Engineer: A loop proline with a glutamate beside it marks this site on branched-chain alpha-keto acid dehydrogenase from Sporomusaceae. The starting design is a helical minibinder.

Target: MGYLFVYGTLMRGCSNHSILEPYILSLRSAAVQGQIWYLPEGYPMLFAGNSQVYGELVQCCDEQEALSQLDELEEYYGHGHDNNFYERTLALATDLAGLTYNAWVYQCPADKEAVMKAQGILISSGDWRKFSTEFCK

Starting binder: MKVSESELRILRRMKKRMEERKERSGSGNEFYHLVIWAEVFKDNKELAEAYLEILGENLTEEELERLREIVESQ

The two are predicted to dock like this:
Amino acid sequence: MGYLFVYGTLMRGCSNHSILEPYILSLRSAAVQGQIWYLPEGYPMLFAGNSQVYGELVQCCDEQEALSQLDELEEYYGHGHDNNFYERTLALATDLAGLTYNAWVYQCPADKEAVMKAQGILISSGDWRKFSTEFCK
Amino acid sequence: MKVSESELRILRRMKKRMEERKERSGSGNEFYHLVIWAEVFKDNKELAEAYLEILGENLTEEELERLREIVESQ
């Protein structure tokens, strides 16, 4: 029923993908508008921006359980909570056929963008898989 | 050592996330991740020393020596 957009360690072949595997009904390439930054913690974070961020659109079974697992991973405690590391919101994801979907995404809390960018490295390509693979060569 | 509380929090989060990835997927590409941040931190001597101390706890002697060489490079 519900859609997730994932752009980092939850993607196929990435370190946390197994957390999603029980919930995947379908998975395909997609993009959202924004930019991603590589954090000291070892994963990307989505920020507002006018570029493309490439990732995967995941249709979930048992969406509430999937989100409960991901909220714990991403340290999301509820909308606007001061202790959120990621905020969870809806974004428009566009698949390769050009169709758009409202999908849950984890992104930088709006009030923390400057602080987090000061600690991170811009991934100018918008493509975590490409970025992380280059470091593995 | 005169690193800020926010810097120490970052270093501790780095260590925690590294440990979690090792448990989940074994000894993946963690060392390459650490090389990247060593290059970033080396311009702040106190931060770089805290980085080596905190993250070095989970490293082999060879890995730590390689990171130290980066931190001490000009």

How does it sit?

Analyst: Every structure and outcome here is computed, not measured, and may be mistaken. The binder's first helix runs along target Pro40, Glu41 and Tyr43, while its second covers target Tyr38, Ile121 and Phe135.

Engineer: Is the binder predicted to bind better with Met14→Leu?

Analyst: No, much worse. Binder Met14 rests against target Pro40, and the mutant has no reliable placement. Leucine is similarly greasy, so its branched shape may be the trouble.

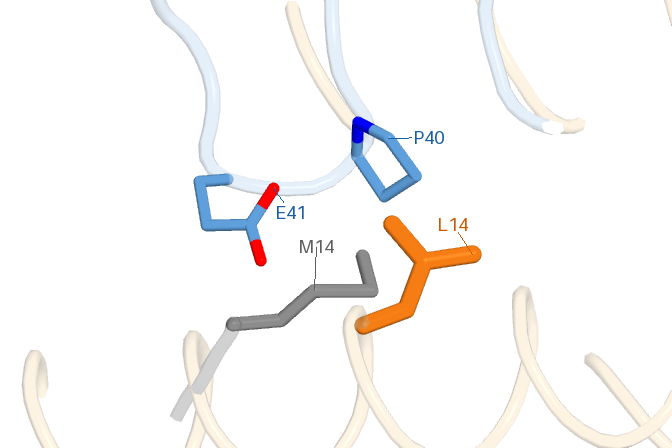
Met14→Leu near target Pro40 and Glu41, with the old side chain gray, the new one orange and target residues blue. These views use one predicted model apiece and draw its polar contacts as dashes; a bond that most other predictions lack is treated as absent in the text.

Engineer: True or false: Trp37→Tyr changes predicted binding very little.

Analyst: False; it deteriorates sharply. On the second helix, Trp37 spans target Tyr38, Leu39, Pro40, Gly120 and Ile121. With tyrosine the docking becomes uncertain, perhaps because its hydroxyl suits this largely nonpolar patch poorly.

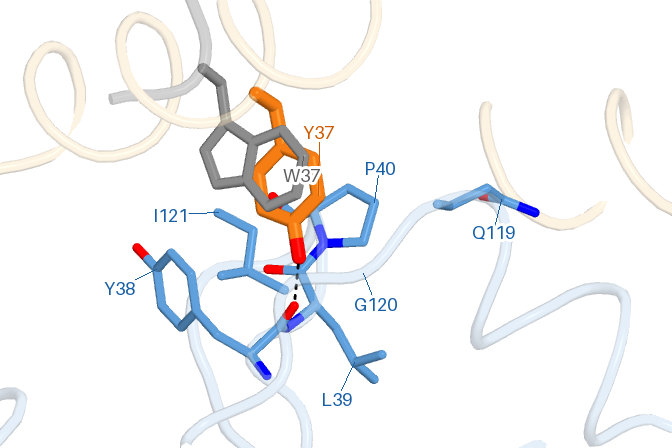
Trp37→Tyr among target Tyr38, Pro40 and Ile121.

Engineer: Can Met14→Phe + His33→Ser be regarded as beneficial?

Analyst: No, the pair is predicted to be strongly detrimental, leaving no trustworthy pose. Binder His33 hydrogen-bonds to target Tyr38 and touches Gly42. Serine may fall short, or phenylalanine may crowd target Pro40.

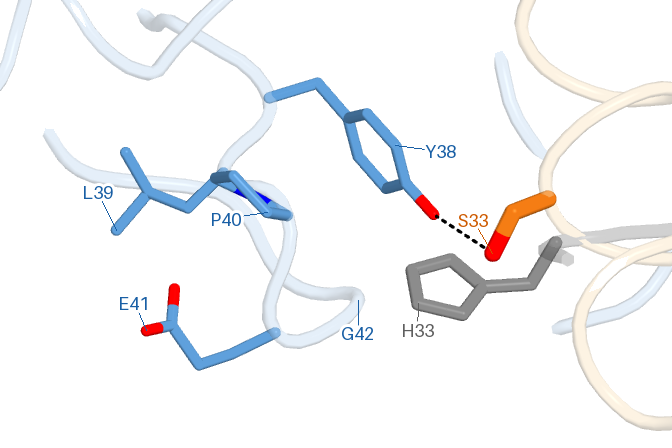
His33→Ser near target Tyr38 and Gly42.

Engineer: Does modelled binding improve with Ile10→Met + Arg24→Lys + Ile36→Ala + Val40→Leu?

Analyst: No, it is far worse, with no settled placement. In the starting binder, Ile10 meets target Pro40 and Gln119, Arg24 hydrogen-bonds to Asn16, Ile36 lies against Tyr38 and Phe135, and Val40 grazes Ile121. Alanine offers less nonpolar surface, but no single replacement can be blamed.

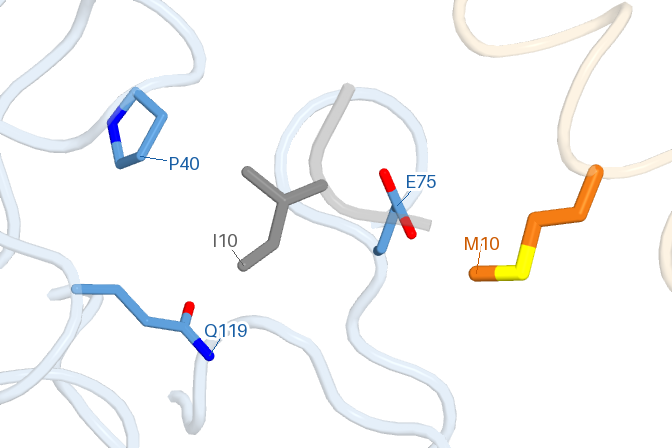
Ile10→Met overlaid on the earlier pose, near target Pro40 and Gln119.

Engineer: True or false: Ile10→Pro makes little predicted difference.

Analyst: False; binding falls steeply and the fit becomes doubtful. Proline lacks a backbone amide hydrogen, so it probably distorts the first helix just where isoleucine meets target Pro40 and Gln119.

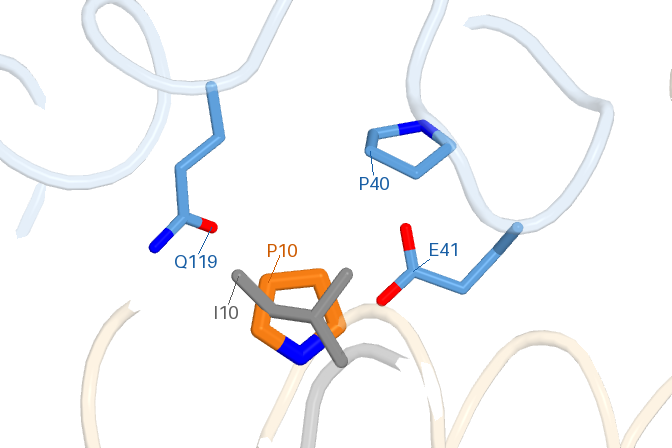
Ile10→Pro near target Pro40, Glu41 and Gln119.

Engineer: Can Ser6→Leu be expected to help engagement?

Analyst: Yes, greatly, and this mutant becomes the current lead. Serine has no stable partner, whereas leucine nestles against target Phe85, Lys112, Val115 and Met116, plausibly anchoring the first helix by burying nonpolar surface.

The pose shifts too. Binder Arg9 gains a salt bridge to target Glu75 and a hydrogen bond to the Asn83 backbone, and binder Glu7 reaches Gln119. Meanwhile binder Arg17 gives up Glu75, Tyr32 loses its packing with Phe135, and Ile36 leaves Tyr38.

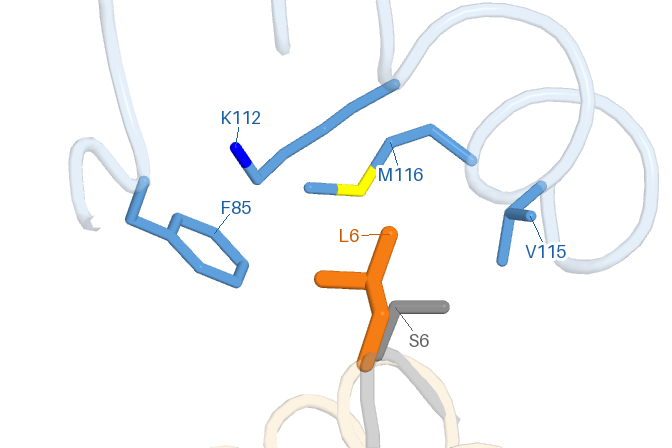
Ser6→Leu among target Phe85, Lys112, Val115 and Met116, with the old binder overlaid on the new pose.

Engineer: Is predicted binding better with Arg9→Asp?

Analyst: No, far worse. Arginine's links to target Glu75, Asn83 and Phe85 vanish, and the short, negative aspartate finds no partner, probably being repelled by Glu75. The binder moves, regaining some starting contacts, but its Leu6 slips off target Lys112 and Val115.

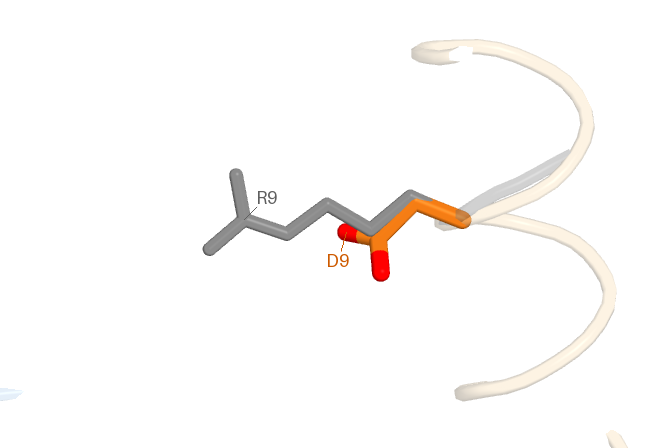
Arg9→Asp, with the old binder overlaid on the new pose and no target residue near enough to draw.

Engineer: True or false: against the current lead, Met14→Gln + His33→Leu hardly alters computed binding.

Analyst: False; it improves, making this the current lead. Binder Gln14 keeps methionine's contact with target Pro40 but not Glu41. Leu33 gives up the hydrogen bond to target Tyr38, only brushing that ring and Phe135. These contacts don't explain the gain, and neither replacement can take sole credit.

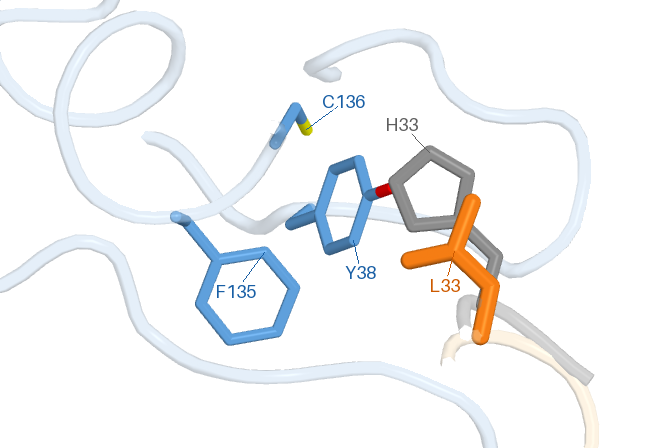
His33→Leu near target Tyr38, Phe135 and Cys136.

Engineer: Can Gln14→Phe + Glu23→Arg + Ile36→Phe + Trp37→Tyr be considered beneficial?

Analyst: No, the prediction is heavily detrimental, without a credible pose. Binder Glu23 has no lasting contact, but the other positions put new rings against target Pro40, Phe135 and Ile121. Tyrosine at 37 is a suspect, given its earlier result alone.

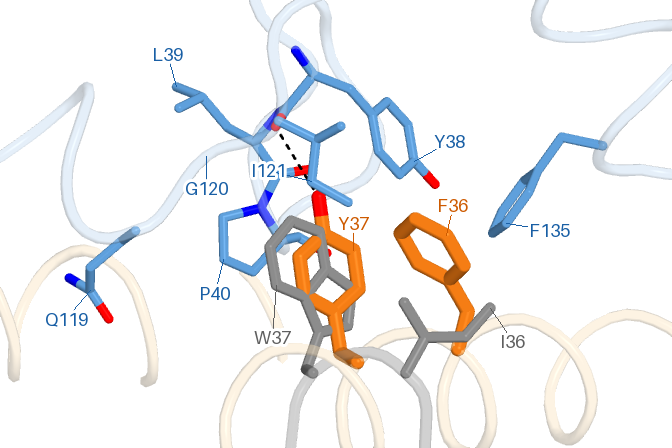
Trp37→Tyr + Ile36→Phe near target Tyr38, Pro40, Ile121 and Phe135.

Engineer: Should the binder bind better with Ser4→Tyr + Glu7→Gln + Arg21→Asn + Tyr32→Leu?

Analyst: No, it is predicted to be much worse, and its placement is unclear. Binder Ser4 and Tyr32 only skim the target, while Glu7 leans on target Gln119 and Arg21 hydrogen-bonds to the Glu41 backbone. Asparagine may be too short for that bond, though the cause isn't isolated.

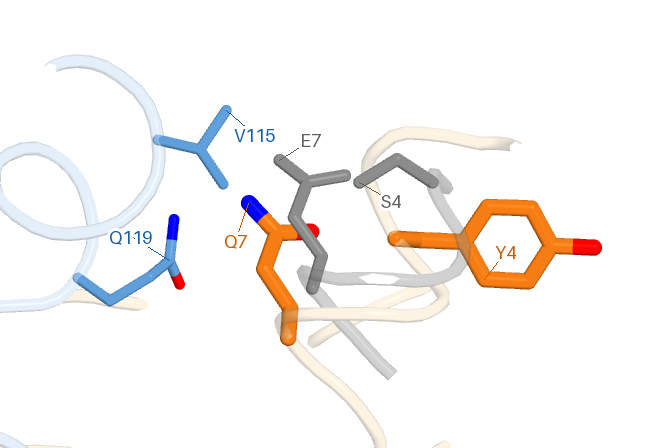
Glu7→Gln + Ser4→Tyr near target Val115 and Gln119.

Engineer: True or false: Arg17→Phe + Tyr32→Arg + Leu33→Asn + Trp37→Phe leaves predicted binding much as it is.

Analyst: False; it improves, and all four pass into the current lead. Binder Phe17 lies against target Glu41 and Tyr43, as arginine did. Arg32 turns a glancing contact into a hydrogen bond with the target Phe135 backbone, and Asn33 restores one to Tyr38. Phe37 keeps tryptophan's partners except Gly120, without bringing a hydroxyl.

Elsewhere, binder Arg21 gains a hydrogen bond to target Tyr43, and binder Asn29 gains one to the Cys136 backbone. The added polar contacts may help, but the credit belongs to the set.

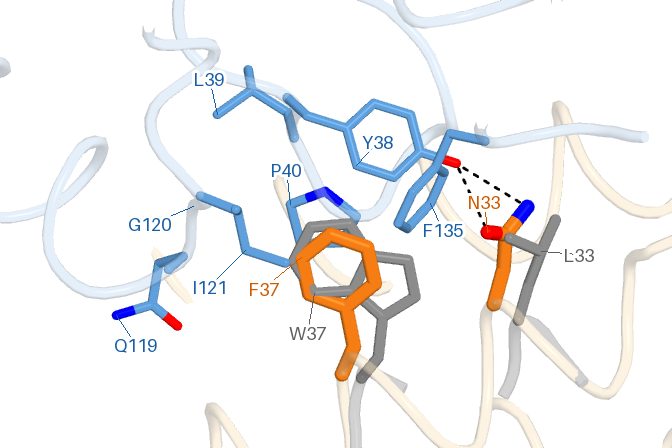
Trp37→Phe + Leu33→Asn near target Tyr38, Pro40, Ile121 and Phe135.

Engineer: Can Phe17→Arg + Arg32→Tyr + Asn44→Pro + Asn58→Glu be counted as helpful?

Analyst: No, it is very detrimental in the prediction, with no dependable docking. The reversions remove the binder's ring beside target Tyr43 and the arginine bonded to Phe135. Both restored residues worked in earlier leads, though, so the replacements away from the interface could matter, with proline perhaps straining the binder's loop.

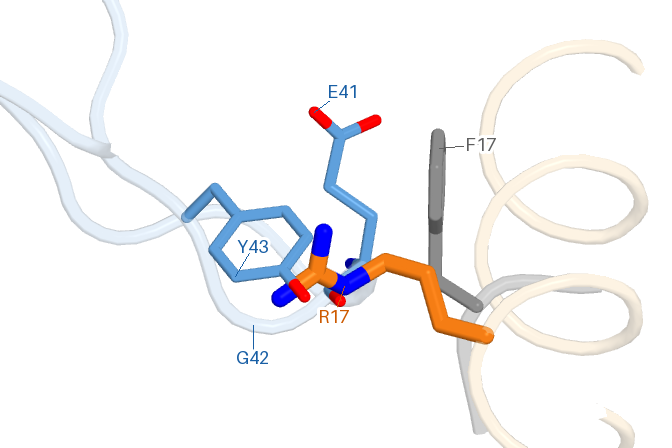
Phe17→Arg overlaid on the earlier pose, near target Glu41, Gly42 and Tyr43.

Engineer: Is binding expected to improve with Leu6→Val + Glu7→Asp + Arg9→Glu + Val40→Pro?

Analyst: No, it is far worse, and no convincing complex emerges. Binder Glu7 is peripheral, but valine shortens the anchor at 6, glutamate puts like charge near target Glu75, and proline may bend the second helix beside target Gln119 and Ile121. Any of these could contribute.

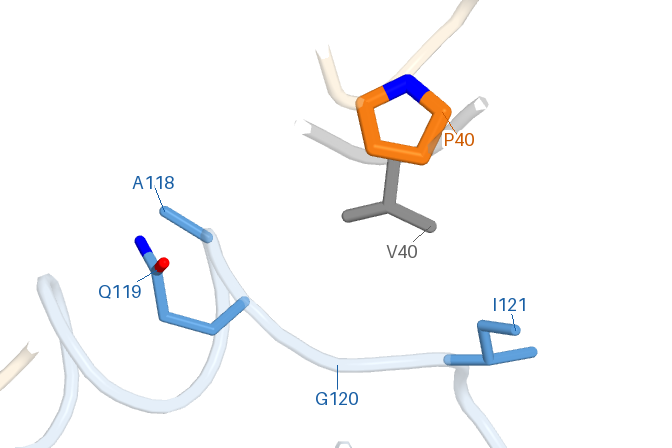
Val40→Pro overlaid on the earlier pose, near target Gln119 and Ile121.

Engineer: True or false: Glu7→Arg + Arg13→Gln has little effect on modelled binding.

Analyst: False; it deteriorates badly and the pose is unresolved. Binder Glu7 just skirts target Val115 and Gln119, whereas Arg13 forms salt bridges with target Glu41 and Glu75 and rests on Phe85. Losing that positive charge seems the likelier cause, though the replacements come together.

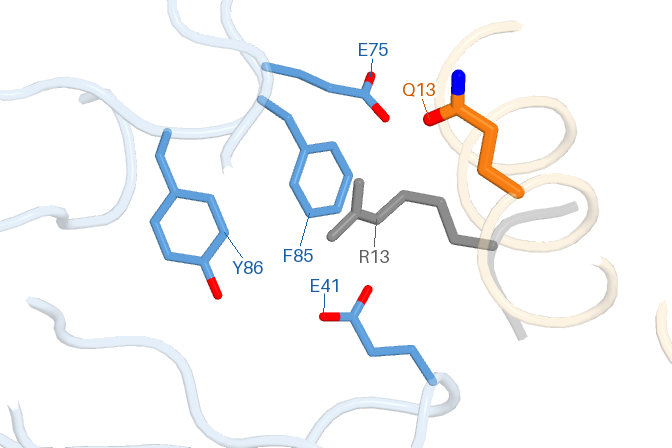
Arg13→Gln overlaid on the earlier pose, near target Glu41, Glu75 and Phe85.

Engineer: Can Gln14→Gly be regarded as an advantage?

Analyst: No, it is predicted to be highly detrimental. Glutamine now lies against target Pro40 and Glu41, which glycine scarcely reaches, and binder Ile10 loses target Gln119. Glycine probably leaves a gap and loosens the helix. Across these mutants, position 14 seems to prefer a long, slender side chain.

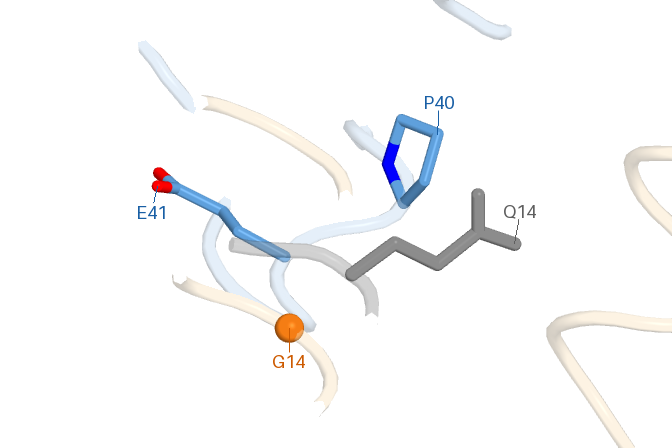
Gln14→Gly beside target Pro40 and Glu41.

Engineer: Is the binder predicted to bind better with Arg24→Glu?

Analyst: No, about the same, so the current lead stays. Binder Arg24 only grazes target Ser15 and Tyr43, and glutamate makes no persistent contact. This edge position apparently tolerates either charge.

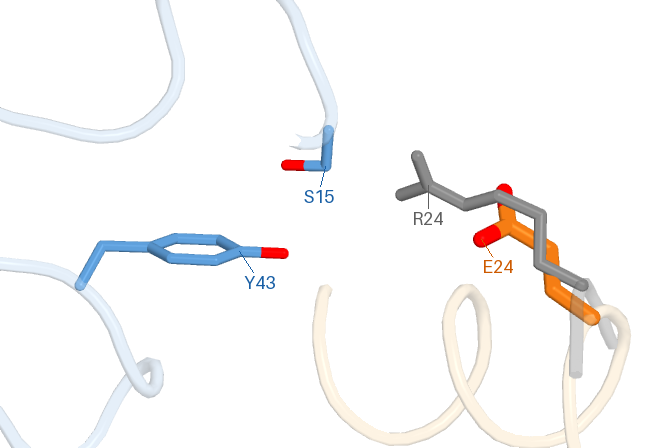
Arg24→Glu near target Ser15 and Tyr43.

Engineer: Which design comes out best?

Analyst: The one differing from the start by Ser6→Leu + Met14→Gln + Arg17→Phe + Tyr32→Arg + His33→Asn + Trp37→Phe. Its predicted binding is far better, and its interface is modelled with confidence.

Final binder: MKVSELELRILRRQKKFMEERKERSGSGNEFRNLVIFAEVFKDNKELAEAYLEILGENLTEEELERLREIVESQ

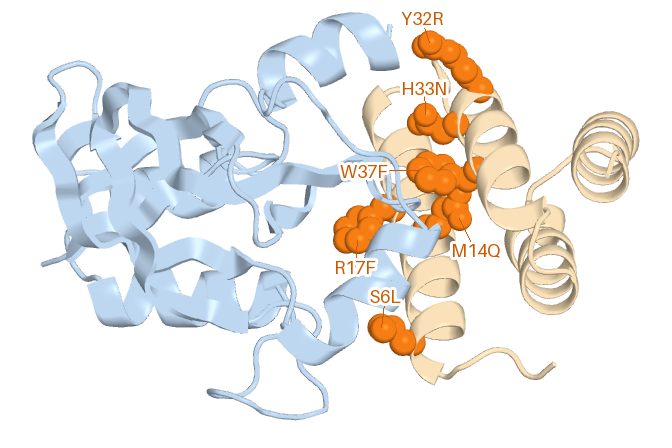
The final complex, with the target pale blue, the binder pale orange and side chains that differ from the start as orange spheres.

Engineer: What does this target want from a binder?

Analyst: On the binder's first helix, the predictions favor leucine at 6 against target Val115 and Met116, and arginines at 9 and 13 facing the acidic Glu75 and Glu41. Around target Pro40 they favor isoleucine at 10 and glutamine or methionine at 14, with Phe17 and Arg21 meeting target Tyr43.

On the second helix, they favor phenylalanine or tryptophan at 37, with nonpolar Ile36, Val40 and Phe41 covering the target surface nearby. Binder Arg32 and Asn33 supply hydrogen bonds to target Phe135 and Tyr38, although they, Phe17 and Phe37 earn their support only as a group.

The predictions argue against acidic residues at binder position 9, proline in the contact helices, leucine or glycine at 14, and tyrosine at 37.